Client: My target is a bacterial protein, annotated as a phage ABA sandwich domain-containing protein.

Target sequence: MSERLRKVAERLGHENLWYMLDIHGEPYKLYWNDGLKNHEFNPHTNPAQLVECIEWLGSKNCELFKDDGYWFVYQNNCWPEGRKQLAHEELLADAVINAIAGEEE

Starting nanobody (VHH): QVQLQESGGGLVQAGGSLRLSCAASGTIISDYLVGWYRQAPGKERELVAGIYPYGPTNYADSVKGRFTISRDNAKNTVYLQMNSLKPEDTAVYYCAVIDVRPTRLADLKKYWGQGTQVTVSS

Modelled complex:
């Protein structure tokens, strides 16, 4: 999860990323610094950040819809099928994060 | 290449104060989590205080309100002000530099000092 979240933050263009560690020395929160203050990056709990992720997907010719209790993300204009499924998750934030983090490097 | 030089340890009476210093070379400490761990005999090494990139600090619950971490970026040095010392604060204190920036290896690079003894007598 923390690696996927880092990749999403980087793709959204957030710079100066850093991890807060738990008492065992493991990453447990992700932050970025905009030159003025630190922001926790967590689209699961921050609607404005989830909107940023959705807008990023829109800029990549992707669409998002809900069907049968699941959220789907598709990339359009894929040969030969016309579109490609990027994510399929019960939670919207998971679908969006996995679609963005699953894109090729 | 990274070298950490600790100083300021010693023997002090309960209720007293000490200031630990850690001068770093071979890296710029403002880019890293920099701080202090301690290890008492027969116990695991534990975080005491850390200062993260861009300024946030974190403290072990046992030292909150008594210890203060600070950083002088011009001297590439981190300090630990220890006040109201108790016998249970007796330990070897280690300076640590930890690269908490994201990496593809998911491996946190950690650099340690040699440690400095703090002994608090009753």
């Amino acid at each position: 999860m923390s690696e996927r979240l880092r990749k999403v933050a980087e793709r959204l263009g957030h710079e100066n990323l850093w991890y807060m560690l738990d008492i065992h020395g493991e990453p447990y929160k992700l932050y970025w610094n905009d030159g003025l203050k630190n922001h926790e990056f967590n689209p699961h709990t921050n609607p404005a950040q989830l909107v940023e992720c959705i807008e990023w997907l829109g800029s990549k010719n992707c669409e998002l819809f809900k069907d049968d209790g699941y959220w789907f993300v598709y990339q359009n204009n894929c040969w030969p099928e016309g579109r490609k499924q990027l994510a399929h998750e019960e939670l919207l934030a998971d679908a969006v994060i996995n679609a963005i983090a699953g894109e090729e490097e | 290449q990274v070298q950490l030089q600790e100083s300021g340890g010693g023997l002090v009476q309960a209720g007293g104060s000490l200031r630990l210093s850690c001068a770093a070379s071979g890296t710029i400490i403002s880019d890293y989590l920099v701080g202090w761990y301690r290890q008492a005999p027969g116990k695991e090494r534990e975080l005491v205080a850390g200062i993260y990139p861009y300024g946030p600090t974190n403290y072990a619950d046992s030292v909150k309100g008594r210890f203060t971490i600070s950083r002088d970026n011009a001297k590439n040095t981190v300090y630990l002000q220890m006040n109201s010392l108790k016998p249970e604060d007796t330990a070897v204190y280690y300076c640590a530099v930890i690269d908490v920036r994201p990496t593809r290896l998911a491996d946190l690079k950690k650099y340690w000092g040699q440690g400095t003894q703090v002994t608090v007598s009753s």

What is the site like?

Consultant: It spans target strand residues L17 to L21, Y31, N33 and N38, the loop from D22 to P27, and the N-terminus. Numbering is sequential along each chain, with no antibody scheme. All structures and binding outcomes here are computational estimates, not measurements.

Client: With the starting nanobody as the template, meaning the best design so far, what does P102R in CDR3 do?

Consultant: Predicted affinity decreases. A rigid proline becomes a flexible cation, but neither template nor candidate has a reliable binding mode, so contacts cannot explain why.

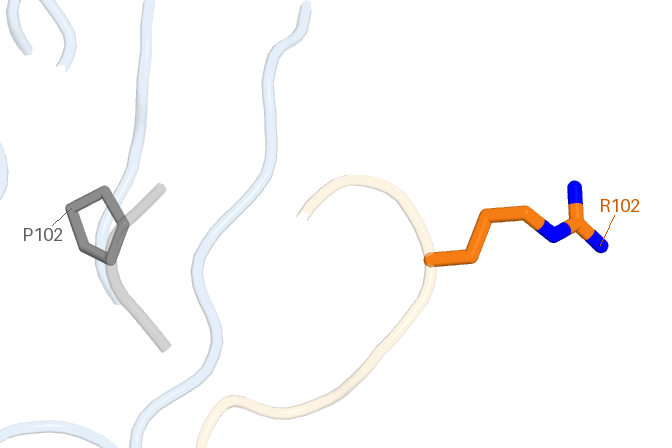
Binder mutation P102R, with the old side chain gray and the new orange; target residues, blue in close-ups, are too distant to appear here. Only one of the repeated predictions is pictured each time, with dashes for its possible hydrogen bonds; some don't hold up in repeat predictions, and the text doesn't count them.

Client: What about Y52L in CDR2 with P102E?

Consultant: This pair also decreases predicted affinity. It removes an aromatic ring and adds a negative charge, and the nanobody's placement remains uncertain.

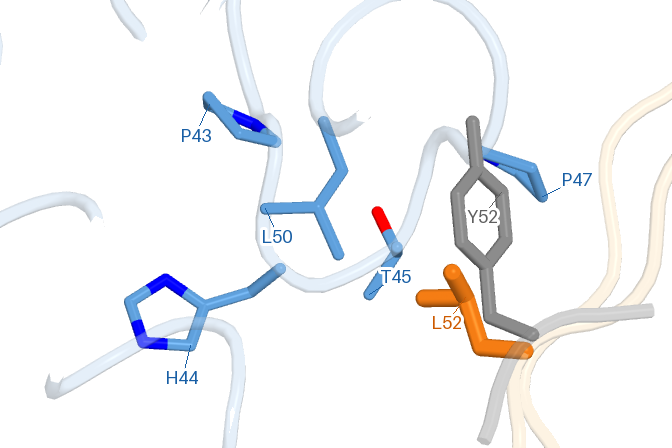
Y52L with target P43, H44, T45, P47 and L50.

Client: And Y54N, also in CDR2?

Consultant: Predicted affinity decreases with a small amide replacing the ring. There are no dependable contacts to compare.

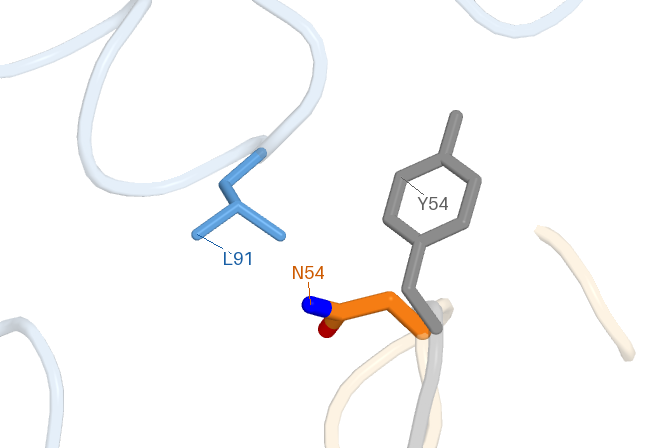
Y54N with target L91.

Client: How do V100A and R101G fare in CDR3?

Consultant: Together they decrease predicted affinity. Both shed side-chain bulk, and glycine may loosen the loop, though no trustworthy complex supports that guess.

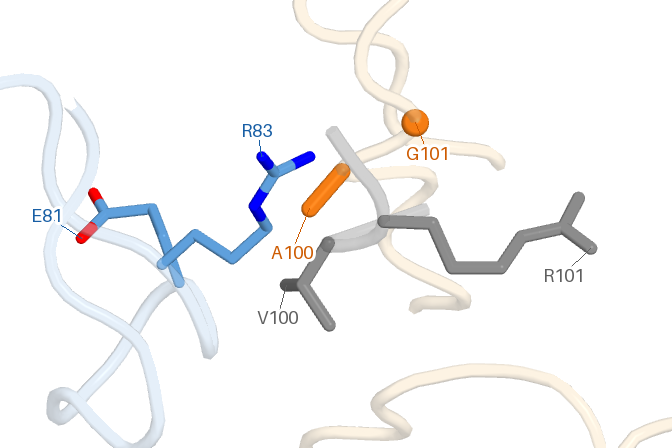
V100A and R101G with target E81 and R83.

Client: Y52F with T103I?

Consultant: The result is a decrease in predicted affinity. CDR2 and CDR3 each lose a hydroxyl, and the more hydrophobic candidate still finds no convincing position.

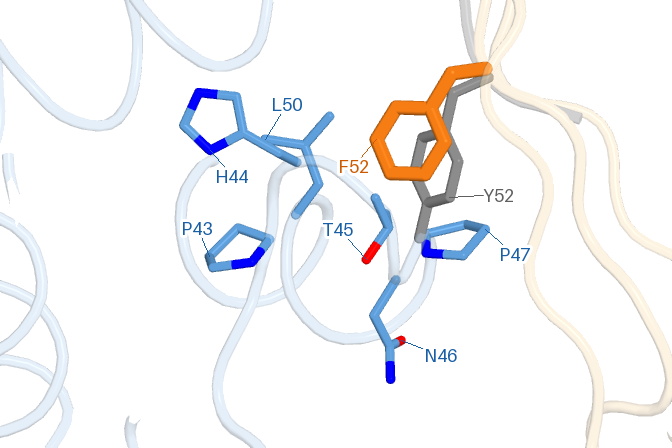
Y52F with target P43 to P47 and L50.

Client: Suppose the mutations are Y52E and Y54S.

Consultant: Predicted affinity decreases. CDR2 trades two rings for an acid and a small polar group, leaving the binding mode unresolved.

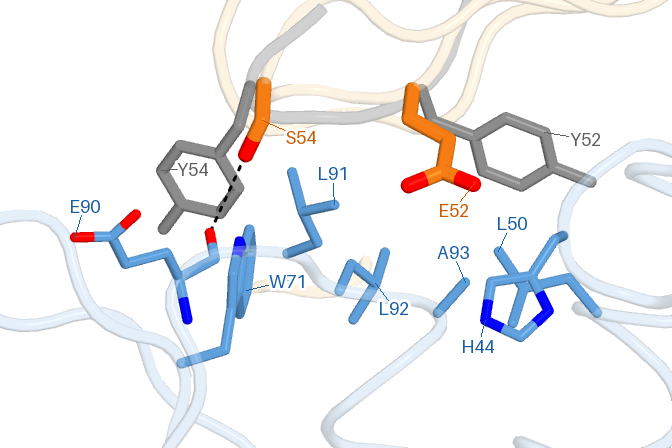
Y52E and Y54S with target H44, L50, W71 and E90 to A93.

Client: What of Y52I with P53M?

Consultant: That candidate's predicted affinity decreases too. CDR2 loses a ring and proline's backbone restraint, but the model is too uncertain to blame either.

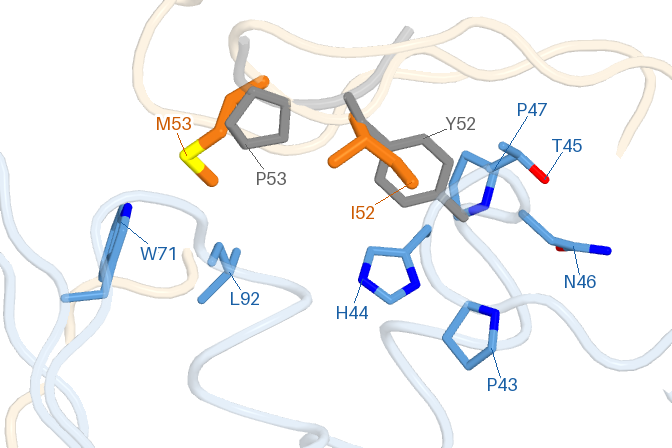
Y52I and P53M with target P43 to P47, W71 and L92.

Client: And Y52V alone?

Consultant: It decreases predicted affinity. As a single mutation, it shows tyrosine is preferred over valine here, without reliable contacts to say why.

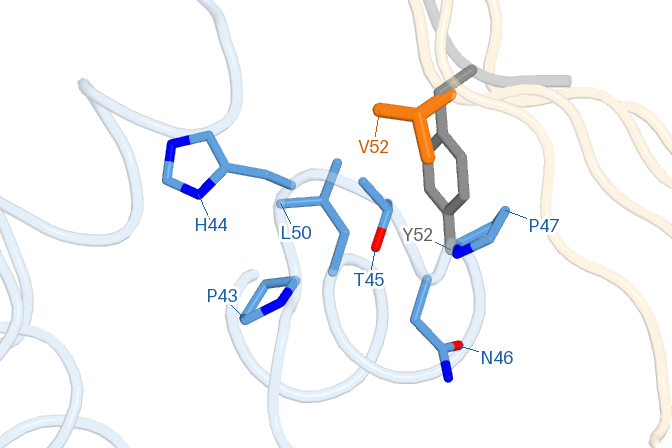
Y52V with target P43 to P47 and L50.

Client: What does L33V do in CDR1?

Consultant: With the shorter side chain, predicted affinity decreases. The docking is again doubtful, and the starting nanobody remains the template.

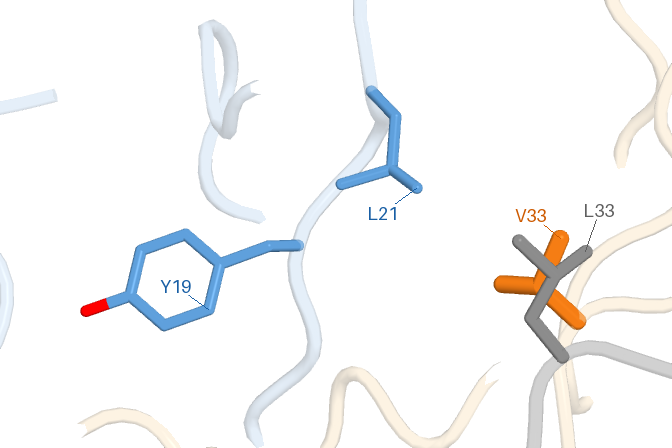
L33V with target Y19 and L21.

Client: How about P102V and L105F in CDR3?

Consultant: Predicted affinity increases greatly, and a credible complex emerges. Binder F105 rests against target M1, S2, E3, Y19 and P27, and its backbone hydrogen-bonds to E3. The backbone of binder V102 hydrogen-bonds to target R6.

The phenyl ring plausibly fills the space between the target's N-terminus, strand and loop better than leucine, while losing proline may let CDR3 adopt a suitable shape. Neither mutation can take sole credit. Both enter the template.

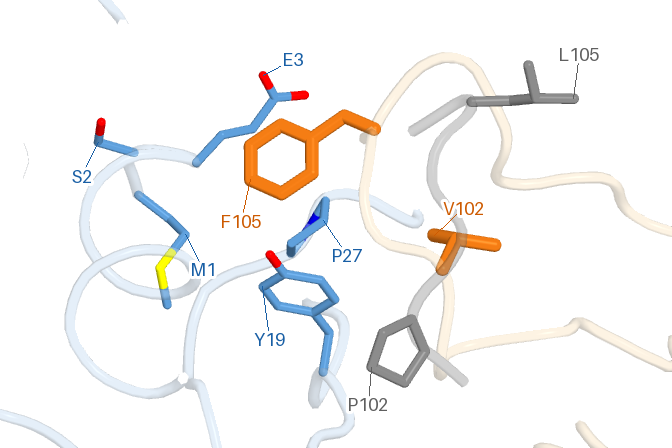
L105F and P102V with target M1, S2, E3, Y19 and P27.

Client: On that template, what follows from Y54L and V100W?

Consultant: A large decrease in predicted affinity. In the template, binder Y54 lies against target N16, W18 and N33, while binder V100 touches target L21 and pairs backbone to backbone with Y19. The candidate loses any well-defined placement. Tryptophan may crowd that strand pairing, or leucine may poorly replace the flat ring.

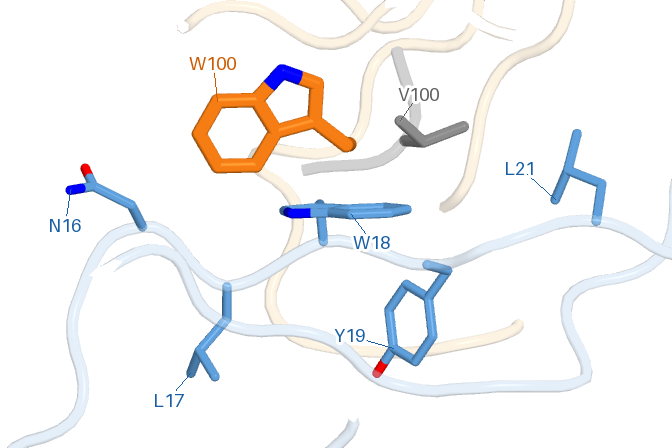
V100W with target N16, L17, W18, Y19 and L21.

Client: And Y52K with I98T?

Consultant: Predicted affinity decreases sharply. The template's Y52 covers target W18 and M20 and hydrogen-bonds to the backbone of L21, a residue that binder I98 in CDR3 also contacts. The candidate no longer docks convincingly, possibly because charged and polar groups suit this hydrophobic strand poorly.

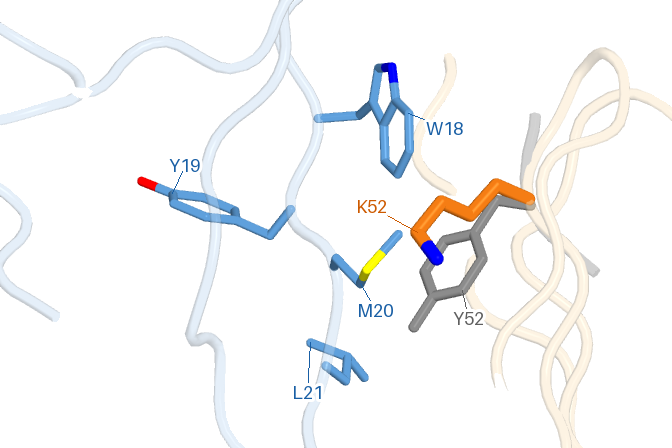
Y52K, overlaid on the template's pose, with target W18 to L21.

Client: What happens with P56S in CDR2 and V102Y?

Consultant: They decrease predicted affinity by a wide margin. Binder S56 keeps proline's contact with target W18 and adds a hydrogen bond to N38, and binder N58 gains contact with target M20. However, binder Y102 only grazes target R6, losing the backbone hydrogen bond, and binder L108 leaves target P27. The CDR3 losses may outweigh the CDR2 gains, though the two mutations are not separated.

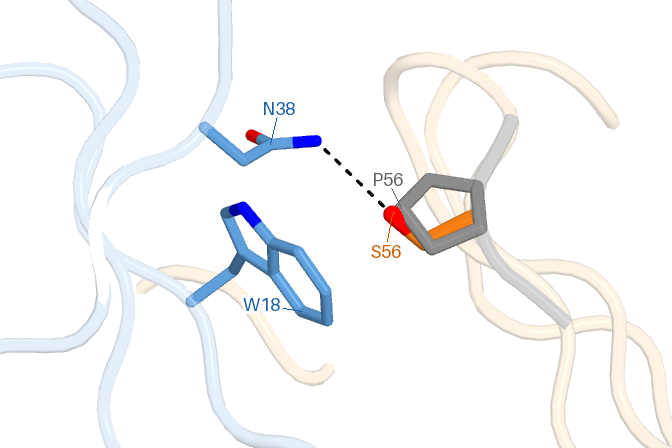
P56S with target W18 and N38.

Client: R104K, in CDR3?

Consultant: Predicted affinity is essentially unchanged. Either cation merely brushes target E3, which suggests a peripheral position. The template keeps R104.

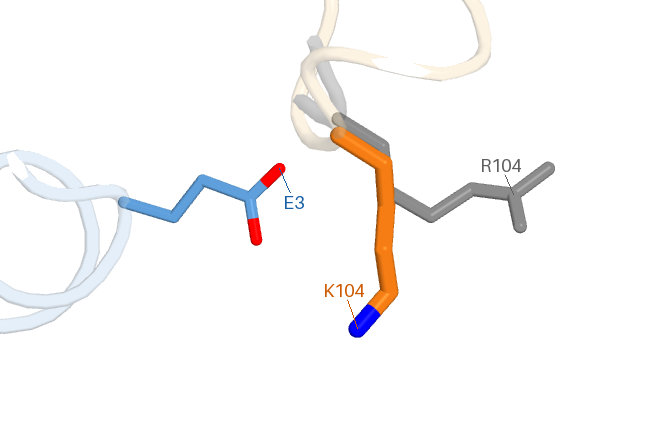
R104K with target E3.

Client: What about I29V and L33F in CDR1?

Consultant: This candidate increases predicted affinity. Binder position 29 has no consistent target contact with either side chain, while F33, like leucine, sits against target L21. Elsewhere, binder V100 gains packing with target Y19 and binder R101 with target W18, although framework L47 loses its packing with target I23.

The larger ring may help settle CDR3 along the strand. That would fit the decrease with the smaller valine on the starting template, but I29V could contribute indirectly. Both mutations carry forward.

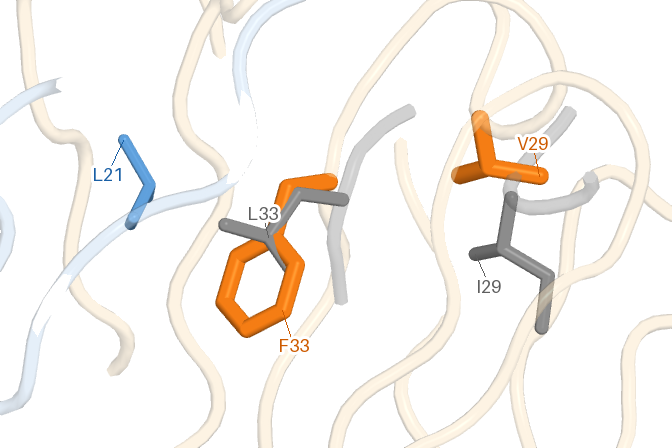
L33F and I29V with target L21.

Client: And P56M?

Consultant: Predicted affinity increases. Proline touches only target W18, whereas methionine also reaches M20, Y31 and N38. Binder L47 regains its packing with target I23 as well. A long, flexible, nonpolar side chain probably follows this largely hydrophobic surface better than proline's compact ring. M56 joins the template.

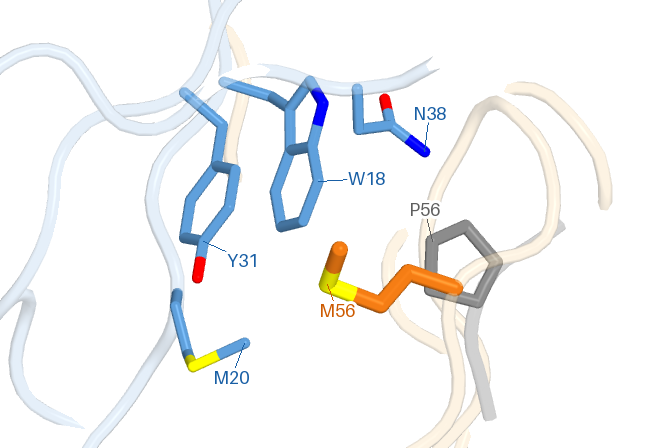
P56M with target W18, M20, Y31 and N38.

Client: Which design is best overall?

Consultant: The one carrying I29V, L33F, P56M, P102V and L105F. Its predicted affinity is far above the starting nanobody's, and its interface is modelled with moderate confidence.

Its sequence: QVQLQESGGGLVQAGGSLRLSCAASGTIVSDYFVGWYRQAPGKERELVAGIYPYGMTNYADSVKGRFTISRDNAKNTVYLQMNSLKPEDTAVYYCAVIDVRVTRFADLKKYWGQGTQVTVSS

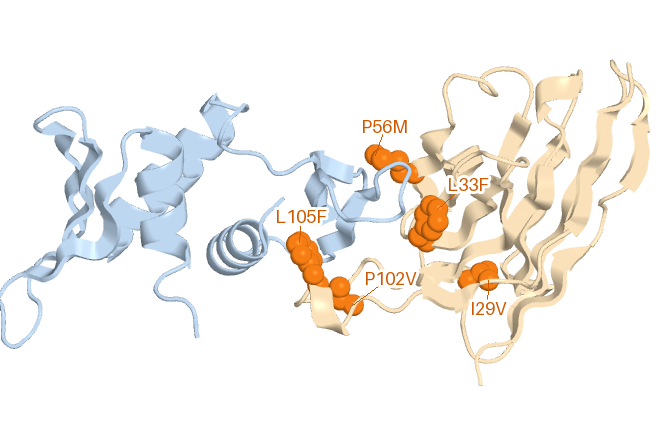
The whole complex, target pale blue and binder pale orange, with side chains that differ from the start as orange spheres.

Client: So what does this target want from a binder?

Consultant: The predictions favor aromatic and nonpolar cover for its exposed strand. Binder Y52, Y54 and M56 gather around target W18, with both tyrosines also making hydrogen bonds, while binder F33, I98 and V100 surround target L21.

In CDR3, they favor phenylalanine at 105, against the target's N-terminus, Y19 and P27, together with compact valines at 100 and 102, whose backbones bond to target Y19 and R6. Along the target's loop, binder L47 meets I23, binder L108 meets P27, and binder K110 forms a salt bridge with E26. Binder position 104 accepts arginine or lysine.

They disfavor replacing the binder's Y52 or Y54, shrinking residue 33, making 98 polar, or putting bulky aromatics at 100 or 102. Those warnings rest on paired mutations or uncertain complexes, so each is tentative.